The starting design was a nanobody (VHH) placed against an Fe2+ transport protein, which it met with all three CDR loops and part of its framework. All structures and effects described here came from computational prediction rather than measurement, so real binding may differ.

Target sequence: MVVPLLSLLPGERGIVVDLRGGPNFRSRLYAMGLAPGAVVRVLENYPRGPLIVEVGGTRIALGKGMAARVFVRKL

Starting nanobody: QWQLVESGGGLVQAGGSLRLSCTASGFTISDLLLGWYRQTAGNEREWVALIAGGDFTIYADSVKGRFTISRDNAKNTVYLQMNSLKPEDTAVYYCTATDTGRGGGRGKRYWGQGTPVTVSS

Residues are numbered sequentially along each chain, not by an antibody scheme. In the binder's framework, Y37 and E44 met target M1, W47 lay against target P4 and F71, and D61 formed a salt bridge with target R20, which also had the binder's like-charged K64 nearby. Binder L33 in CDR1 and L50 in CDR2 rested on target S7, while CDR2 residues F56 and I58 shared target A68.

From CDR3, T98 touched target L9 and T100 hydrogen-bonded to the backbone of target N45. Binder R109 bonded to the backbone of target S7, lay along target L9 and paired with target E12, close to the positive target K74.

Each step mutated the incumbent, meaning the best design so far.

## Step 1: Positions 33 and 107

L33Q+G107V left predicted affinity about the same, and the starting design stayed. Binder Q33 traded packing on target S7 for a hydrogen bond to the backbone of target L6, while V107 in CDR3 settled against target L9 and P10. These new contacts brought no net advantage.

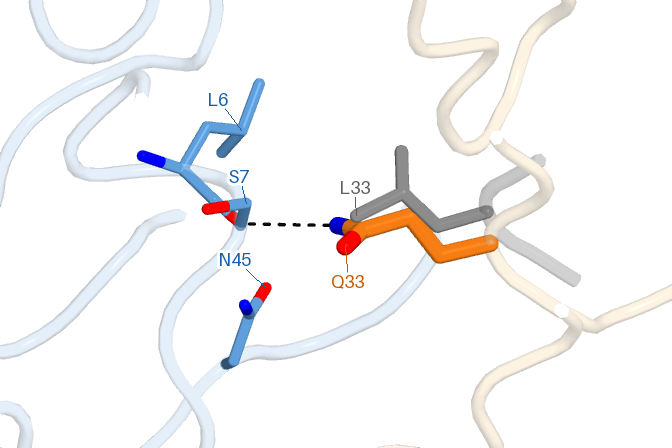
L33Q is shown near target L6, S7 and N45, with the old side chain gray, the new one orange and target residues blue. Only one of the repeated predictions is pictured each time, with dashes for its possible hydrogen bonds; a bond that most other predictions lack is treated as absent in the text.

## Step 2: Positions 58 and 98

I58V+T98N was computed to be favorable and became the incumbent. The smaller V58 kept target A68 but let go of target P4. Binder N98 stayed against target L9 and added a hydrogen bond to the backbone of target S7. The amide's longer reach may explain the gain, although neither mutation was tested alone.

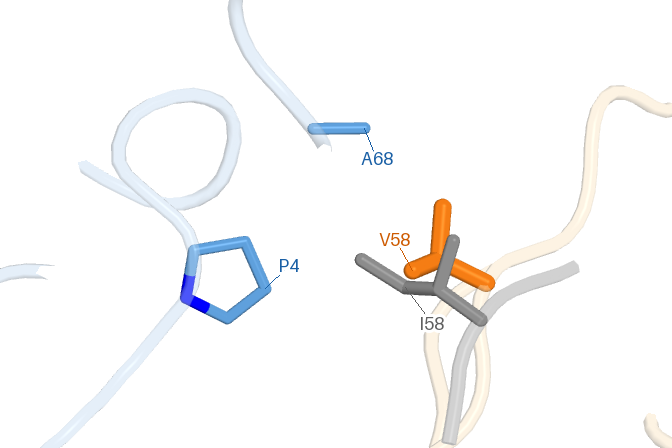
I58V is shown beside target P4 and A68.

## Step 3: Positions 101 and 109

Predicted affinity was lower with G101E+R109A, so both were dropped. In CDR3, E101 gained contact with target P47, but A109 lost arginine's bonds to target S7 and E12 and only grazed target L9. Those losses probably outweighed the new packing.

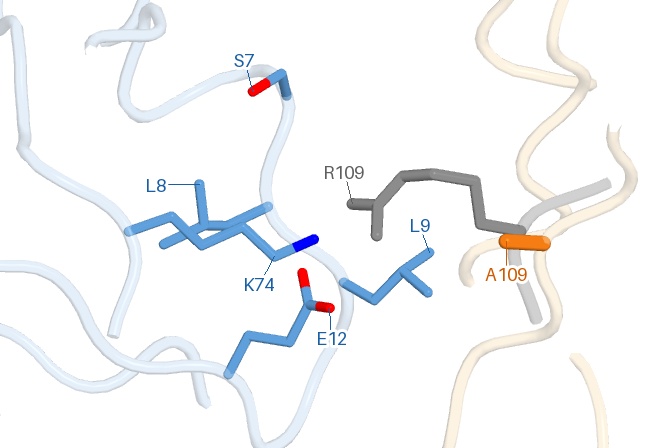
R109A is shown with target S7, L9, E12 and K74.

## Step 4: Positions 50 and 54

The L50I+G54K variant was expected to be a weaker binder and was set aside. Binder L50 had by now come to rest on target P4, whereas I50 met target L6. Binder K54 found no lasting partner. Placing a positive charge near target R48, or losing glycine's flexibility, may have hurt, but the contacts did not settle the cause.

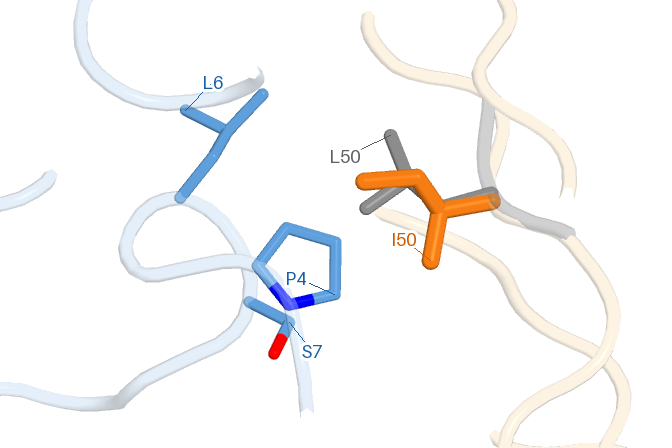
L50I appears next to target P4, L6 and S7.

## Step 5: Positions 56, 98 and 100

F56D+N98W+T100V was computed to be strongly unfavorable and was discarded. The variant could not be placed reliably on the target, so only the old contacts offered clues. Aspartate put a charge where F56 had covered target L6, K64, G65 and A68. Tryptophan added bulk where N98 had bonded to target S7, and valine removed the hydroxyl of T100 beside target N45. Any of these could have contributed.

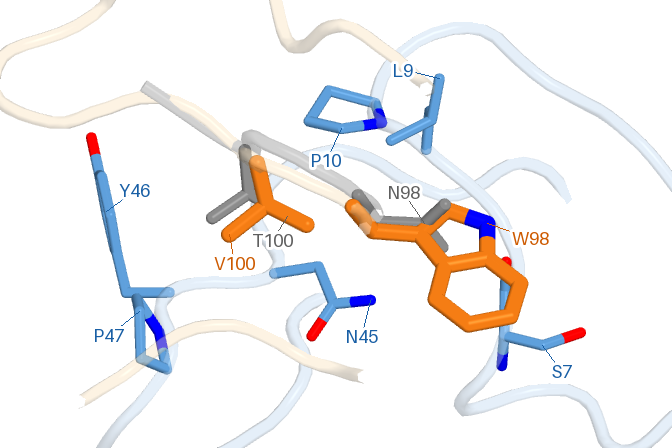
T100V and N98W are shown with target S7, L9, P10 and N45.

## Step 6: Positions 52, 53 and 107

With A52D+G53A+G107P, predicted affinity was higher, and all three were carried forward. Binder D52 formed a salt bridge with target K64, A53 leaned on target P47 and R48, and P107 fitted against target L9 and P10. The backbone of binder S30 also bonded to target R48, though N98 lost its hydrogen bond. Replacing two glycines may have steadied the binder's loops while adding nonpolar contact.

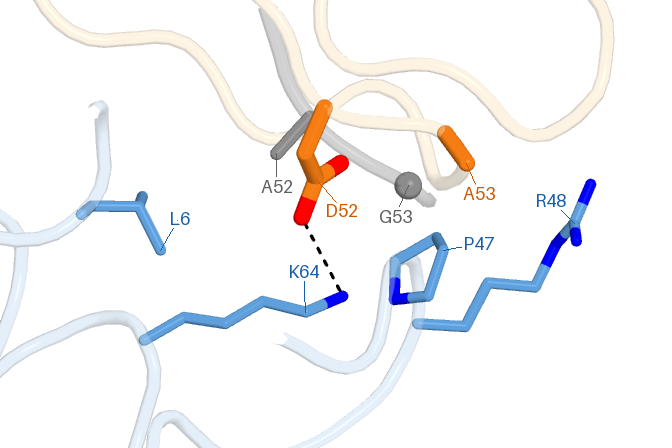
G53A and A52D appear among target P47, R48 and K64.

## Step 7: Positions 50, 52 and 53

L50F+D52Y+A53G was computed to be roughly neutral, leaving the incumbent in place. Binder F50 covered target P4 and S7, and the large Y52 hydrogen-bonded to target N45 and the backbone of target Y46. However, the packing of A53 and the salt bridge of D52 disappeared, as did the links from binder S30 and D31 to target R48. Gains and losses seemed to cancel.

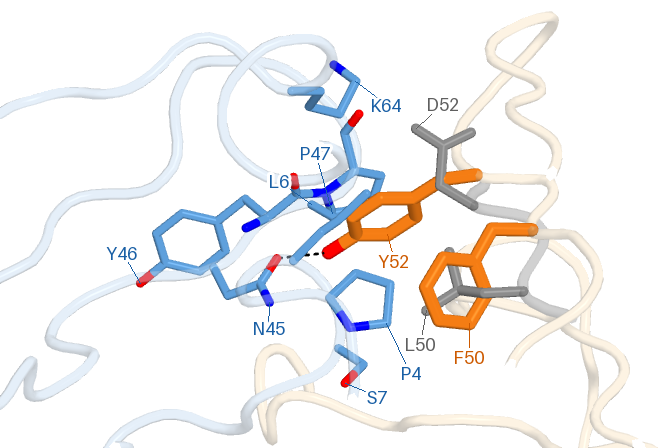
D52Y and L50F are shown with target P4, S7, N45, Y46 and K64.

## Step 8: Positions 33 and 56

L33I+F56I was expected to give a stronger binder and became the new incumbent. Binder I33 only brushed the target, and I56 retained just target K64 from the ring's former partners. Elsewhere, binder D31 gained target P47 and V58 gained target P4 and F71, while D52 lost its salt bridge. The isoleucines' own contacts did not explain the gain; perhaps they let their neighbors sit better.

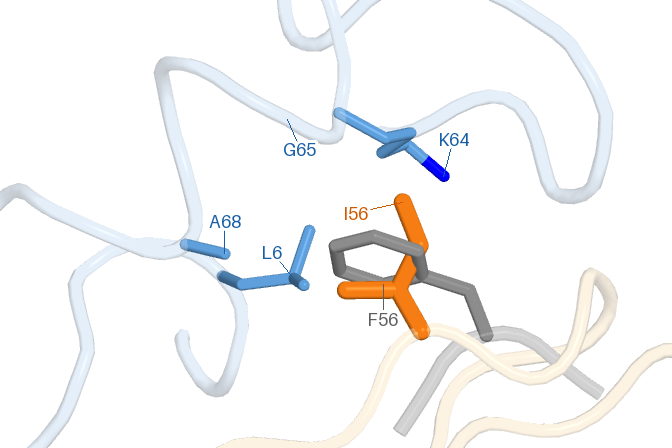
F56I is shown beside target L6, K64, G65 and A68.

## Step 9: Positions 56 and 98

Predicted affinity hardly moved with I56L+N98S, which was not kept. Binder L56 touched target K64 just as isoleucine had. The short S98 gave up packing on target L9 and the bond to target S7 that N98 had regained, but binder T100 picked up target L9. That hydrogen bond therefore looked dispensable here.

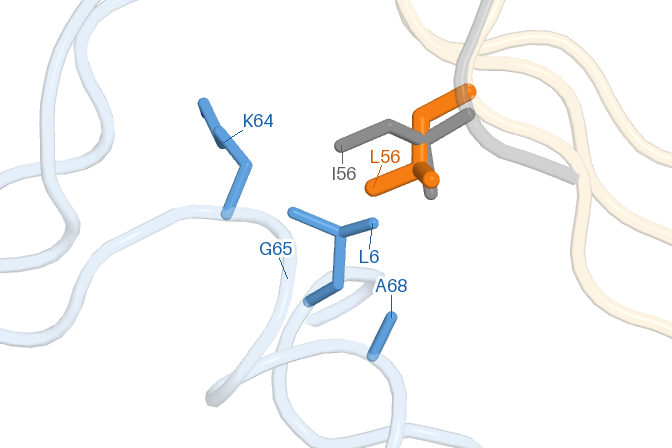
I56L appears near target K64, G65 and A68.

## Step 10: Positions 53 and 102

A53I+R102L was computed to be unfavorable, and the incumbent stood. In CDR3, L102 still lay on target Y46 and P47 but could not reproduce arginine's salt bridge with target E44. The bulkier I53 reached target R48, which lost its bond to binder S30. Either crowding near this target loop or the lost charge pair could have been responsible.

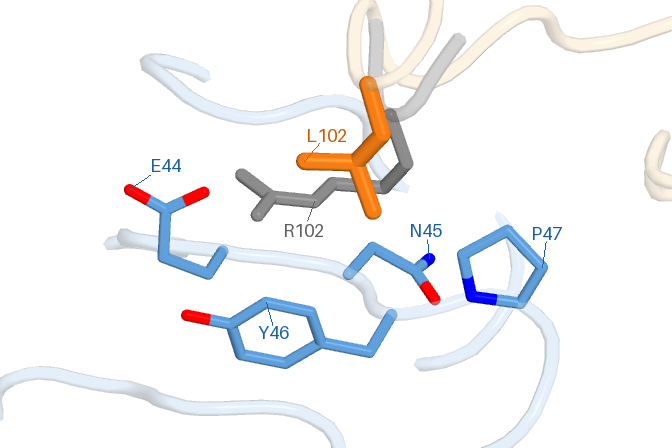
R102L is shown with target E44, Y46 and P47.

## Step 11: Positions 100 and 102

Predicted affinity was far lower for T100K+R102H, which was rejected. Binder K100 still hydrogen-bonded to target N45 but brought its positive charge close to target K64. Binder H102 kept its packing and lost the salt bridge to target E44. Repulsion between the lysines was a plausible cause, though it was not isolated.

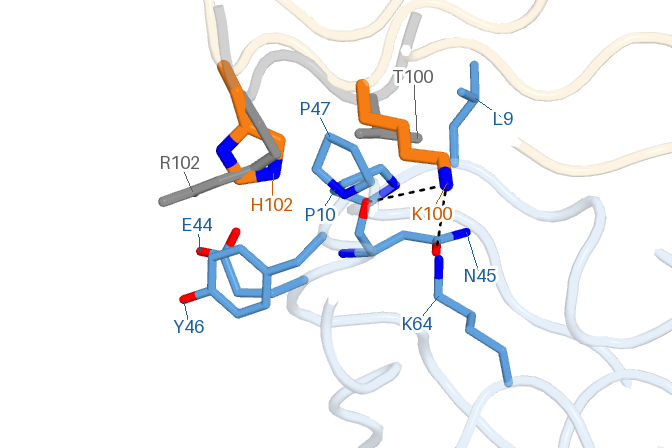
T100K and R102H appear with target E44, N45, Y46 and K64.

## Step 12: Positions 52 and 102

D52T+R102G made little difference to predicted affinity and was not adopted. Binder position 52 was marginal to the interface with either residue. G102 lost the salt bridge to target E44 and most of arginine's packing, while binder L50 and A53 gained contacts. R102 thus seemed replaceable, shifting suspicion in the previous two steps toward A53I and T100K.

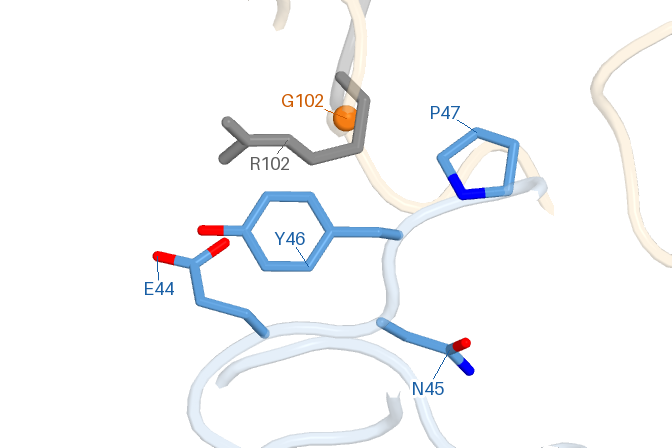
R102G is shown beside target E44, N45, Y46 and P47.

## Step 13: Positions 31, 102 and 107

The D31N+R102G+P107G variant was expected to bind about as well as the incumbent, which remained. Binder N31 replaced a salt bridge to target R48 with a hydrogen bond, and both glycines shed packing. New contacts from binder A53 to target R48, and from the backbone of binder G105 to target E44, may have compensated.

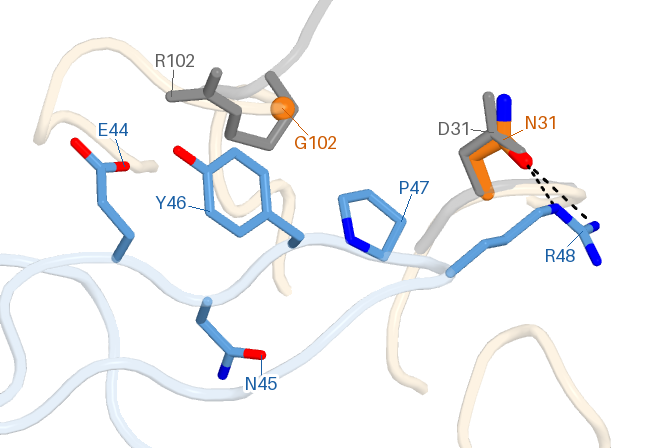
R102G and D31N appear near target E44, Y46, P47 and R48.

## Step 14: Positions 58 and 59

V58I+Y59W was computed to be neutral and was left behind. Binder I58 covered the same nonpolar patch as valine, formed by target P4, A68 and F71. Binder W59 bonded to target R20 through its backbone, so the larger ring added no evident contact of its own.

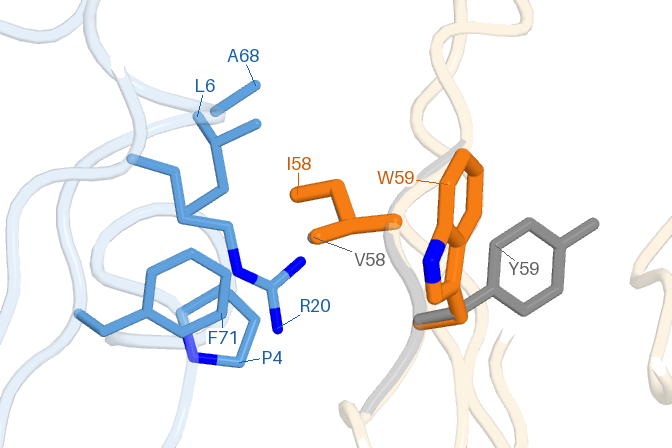
V58I and Y59W are shown with target P4, R20, A68 and F71.

## Step 15: Positions 52 and 109

A weaker binder was expected from D52Y+R109S, so the incumbent held. Binder Y52 again bonded to target N45 and Y46, and CDR1 again lost its links to target R48. Binder S109 could not reach target S7 or E12. Since tyrosine had been tolerated in step 7, albeit with different neighbors, losing R109 was the likelier cause.

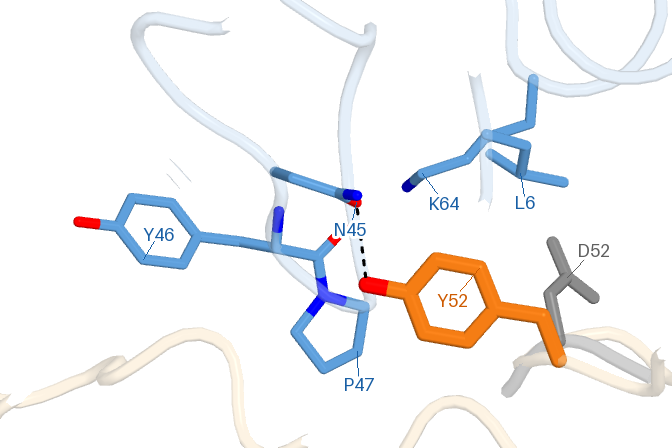
D52Y appears among target L6, N45, Y46, P47 and K64.

## Step 16: Positions 56 and 107

I56D+P107I lowered predicted affinity and was discarded. Binder I107 preserved proline's contacts with target L9 and P10. Binder D56 lost the packing on target K64 and formed no salt bridge in return, suggesting that this site suited a nonpolar side chain despite the nearby charge.

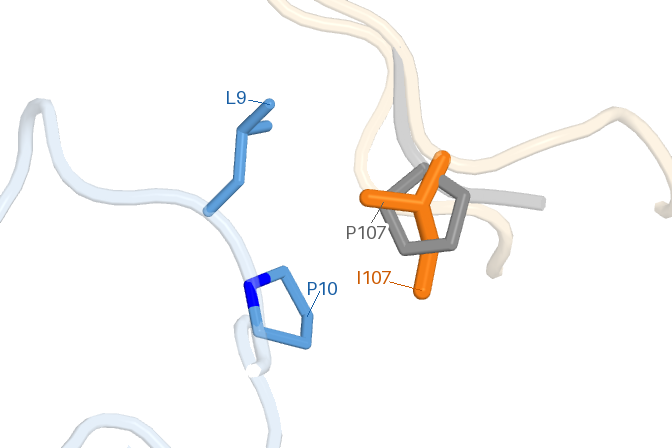
P107I is shown against target L9 and P10.

## Step 17: Positions 107 and 108

Predicted affinity was essentially unchanged by P107G+K108R, and the incumbent was retained. Binder G107 largely withdrew from target L9 and P10, and R108 skimmed target L9 as lysine had. Binder R102 also lost its salt bridge, again without an apparent net cost.

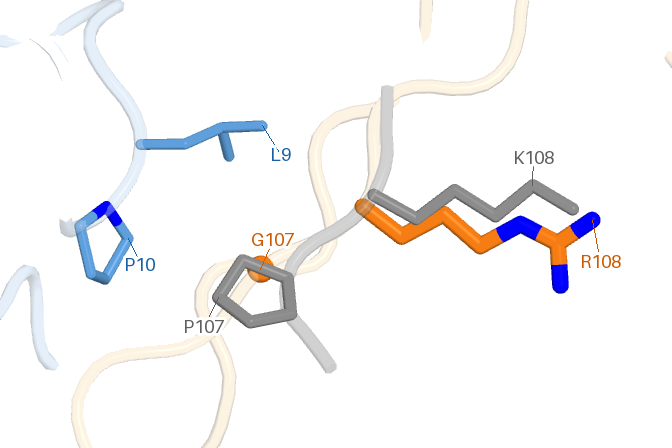
P107G and K108R appear beside target L9 and P10.

## The resulting design

The best design came from step 8 and carried L33I+A52D+G53A+F56I+I58V+T98N+G107P. Its predicted affinity was far higher than the starting design's, and its interface was modelled with confidence.

Final nanobody: QWQLVESGGGLVQAGGSLRLSCTASGFTISDLILGWYRQTAGNEREWVALIDAGDITVYADSVKGRFTISRDNAKNTVYLQMNSLKPEDTAVYYCTANDTGRGGGRPKRYWGQGTPVTVSS

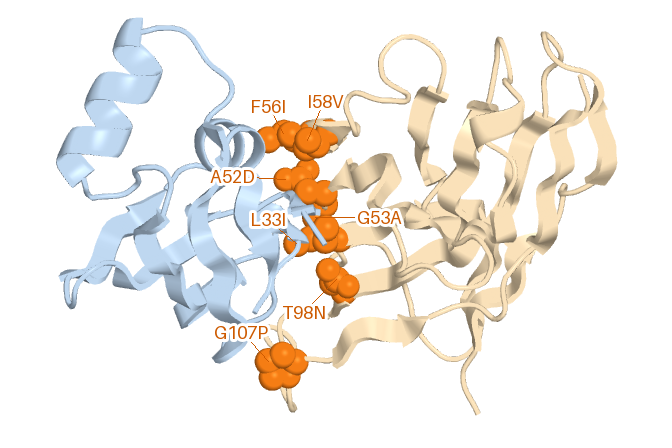
The whole final complex is shown with the target pale blue, the binder pale orange and the side chains that differ from the start as orange spheres.

## What the predictions favored

The predictions favored arginine at binder position 109, where one long, charged side chain engaged target S7, L9 and E12. Both variants lacking it fared worse, and both lacking the small, polar T100 beside target N45 fared far worse. Mutations always came in groups, so these preferences remain inferences.

In CDR2, the predictions favored nonpolar side chains: leucine at 50 against target L6 and S7, a small alanine at 53 against target P47, isoleucine or leucine at 56 against target K64, and valine or isoleucine at 58 over target P4, A68 and F71. Binder S30 and D31 held target R48. Framework residues Y37, E44, W47 and D61 supported the interface but were never varied, while binder positions 98, 102 and 107 tolerated some smaller replacements.

The choices to avoid, on these predictions, were aspartate at binder position 56, lysine at 100, a short side chain at 109, and possibly lysine at 54 or extra bulk at 53 or 98.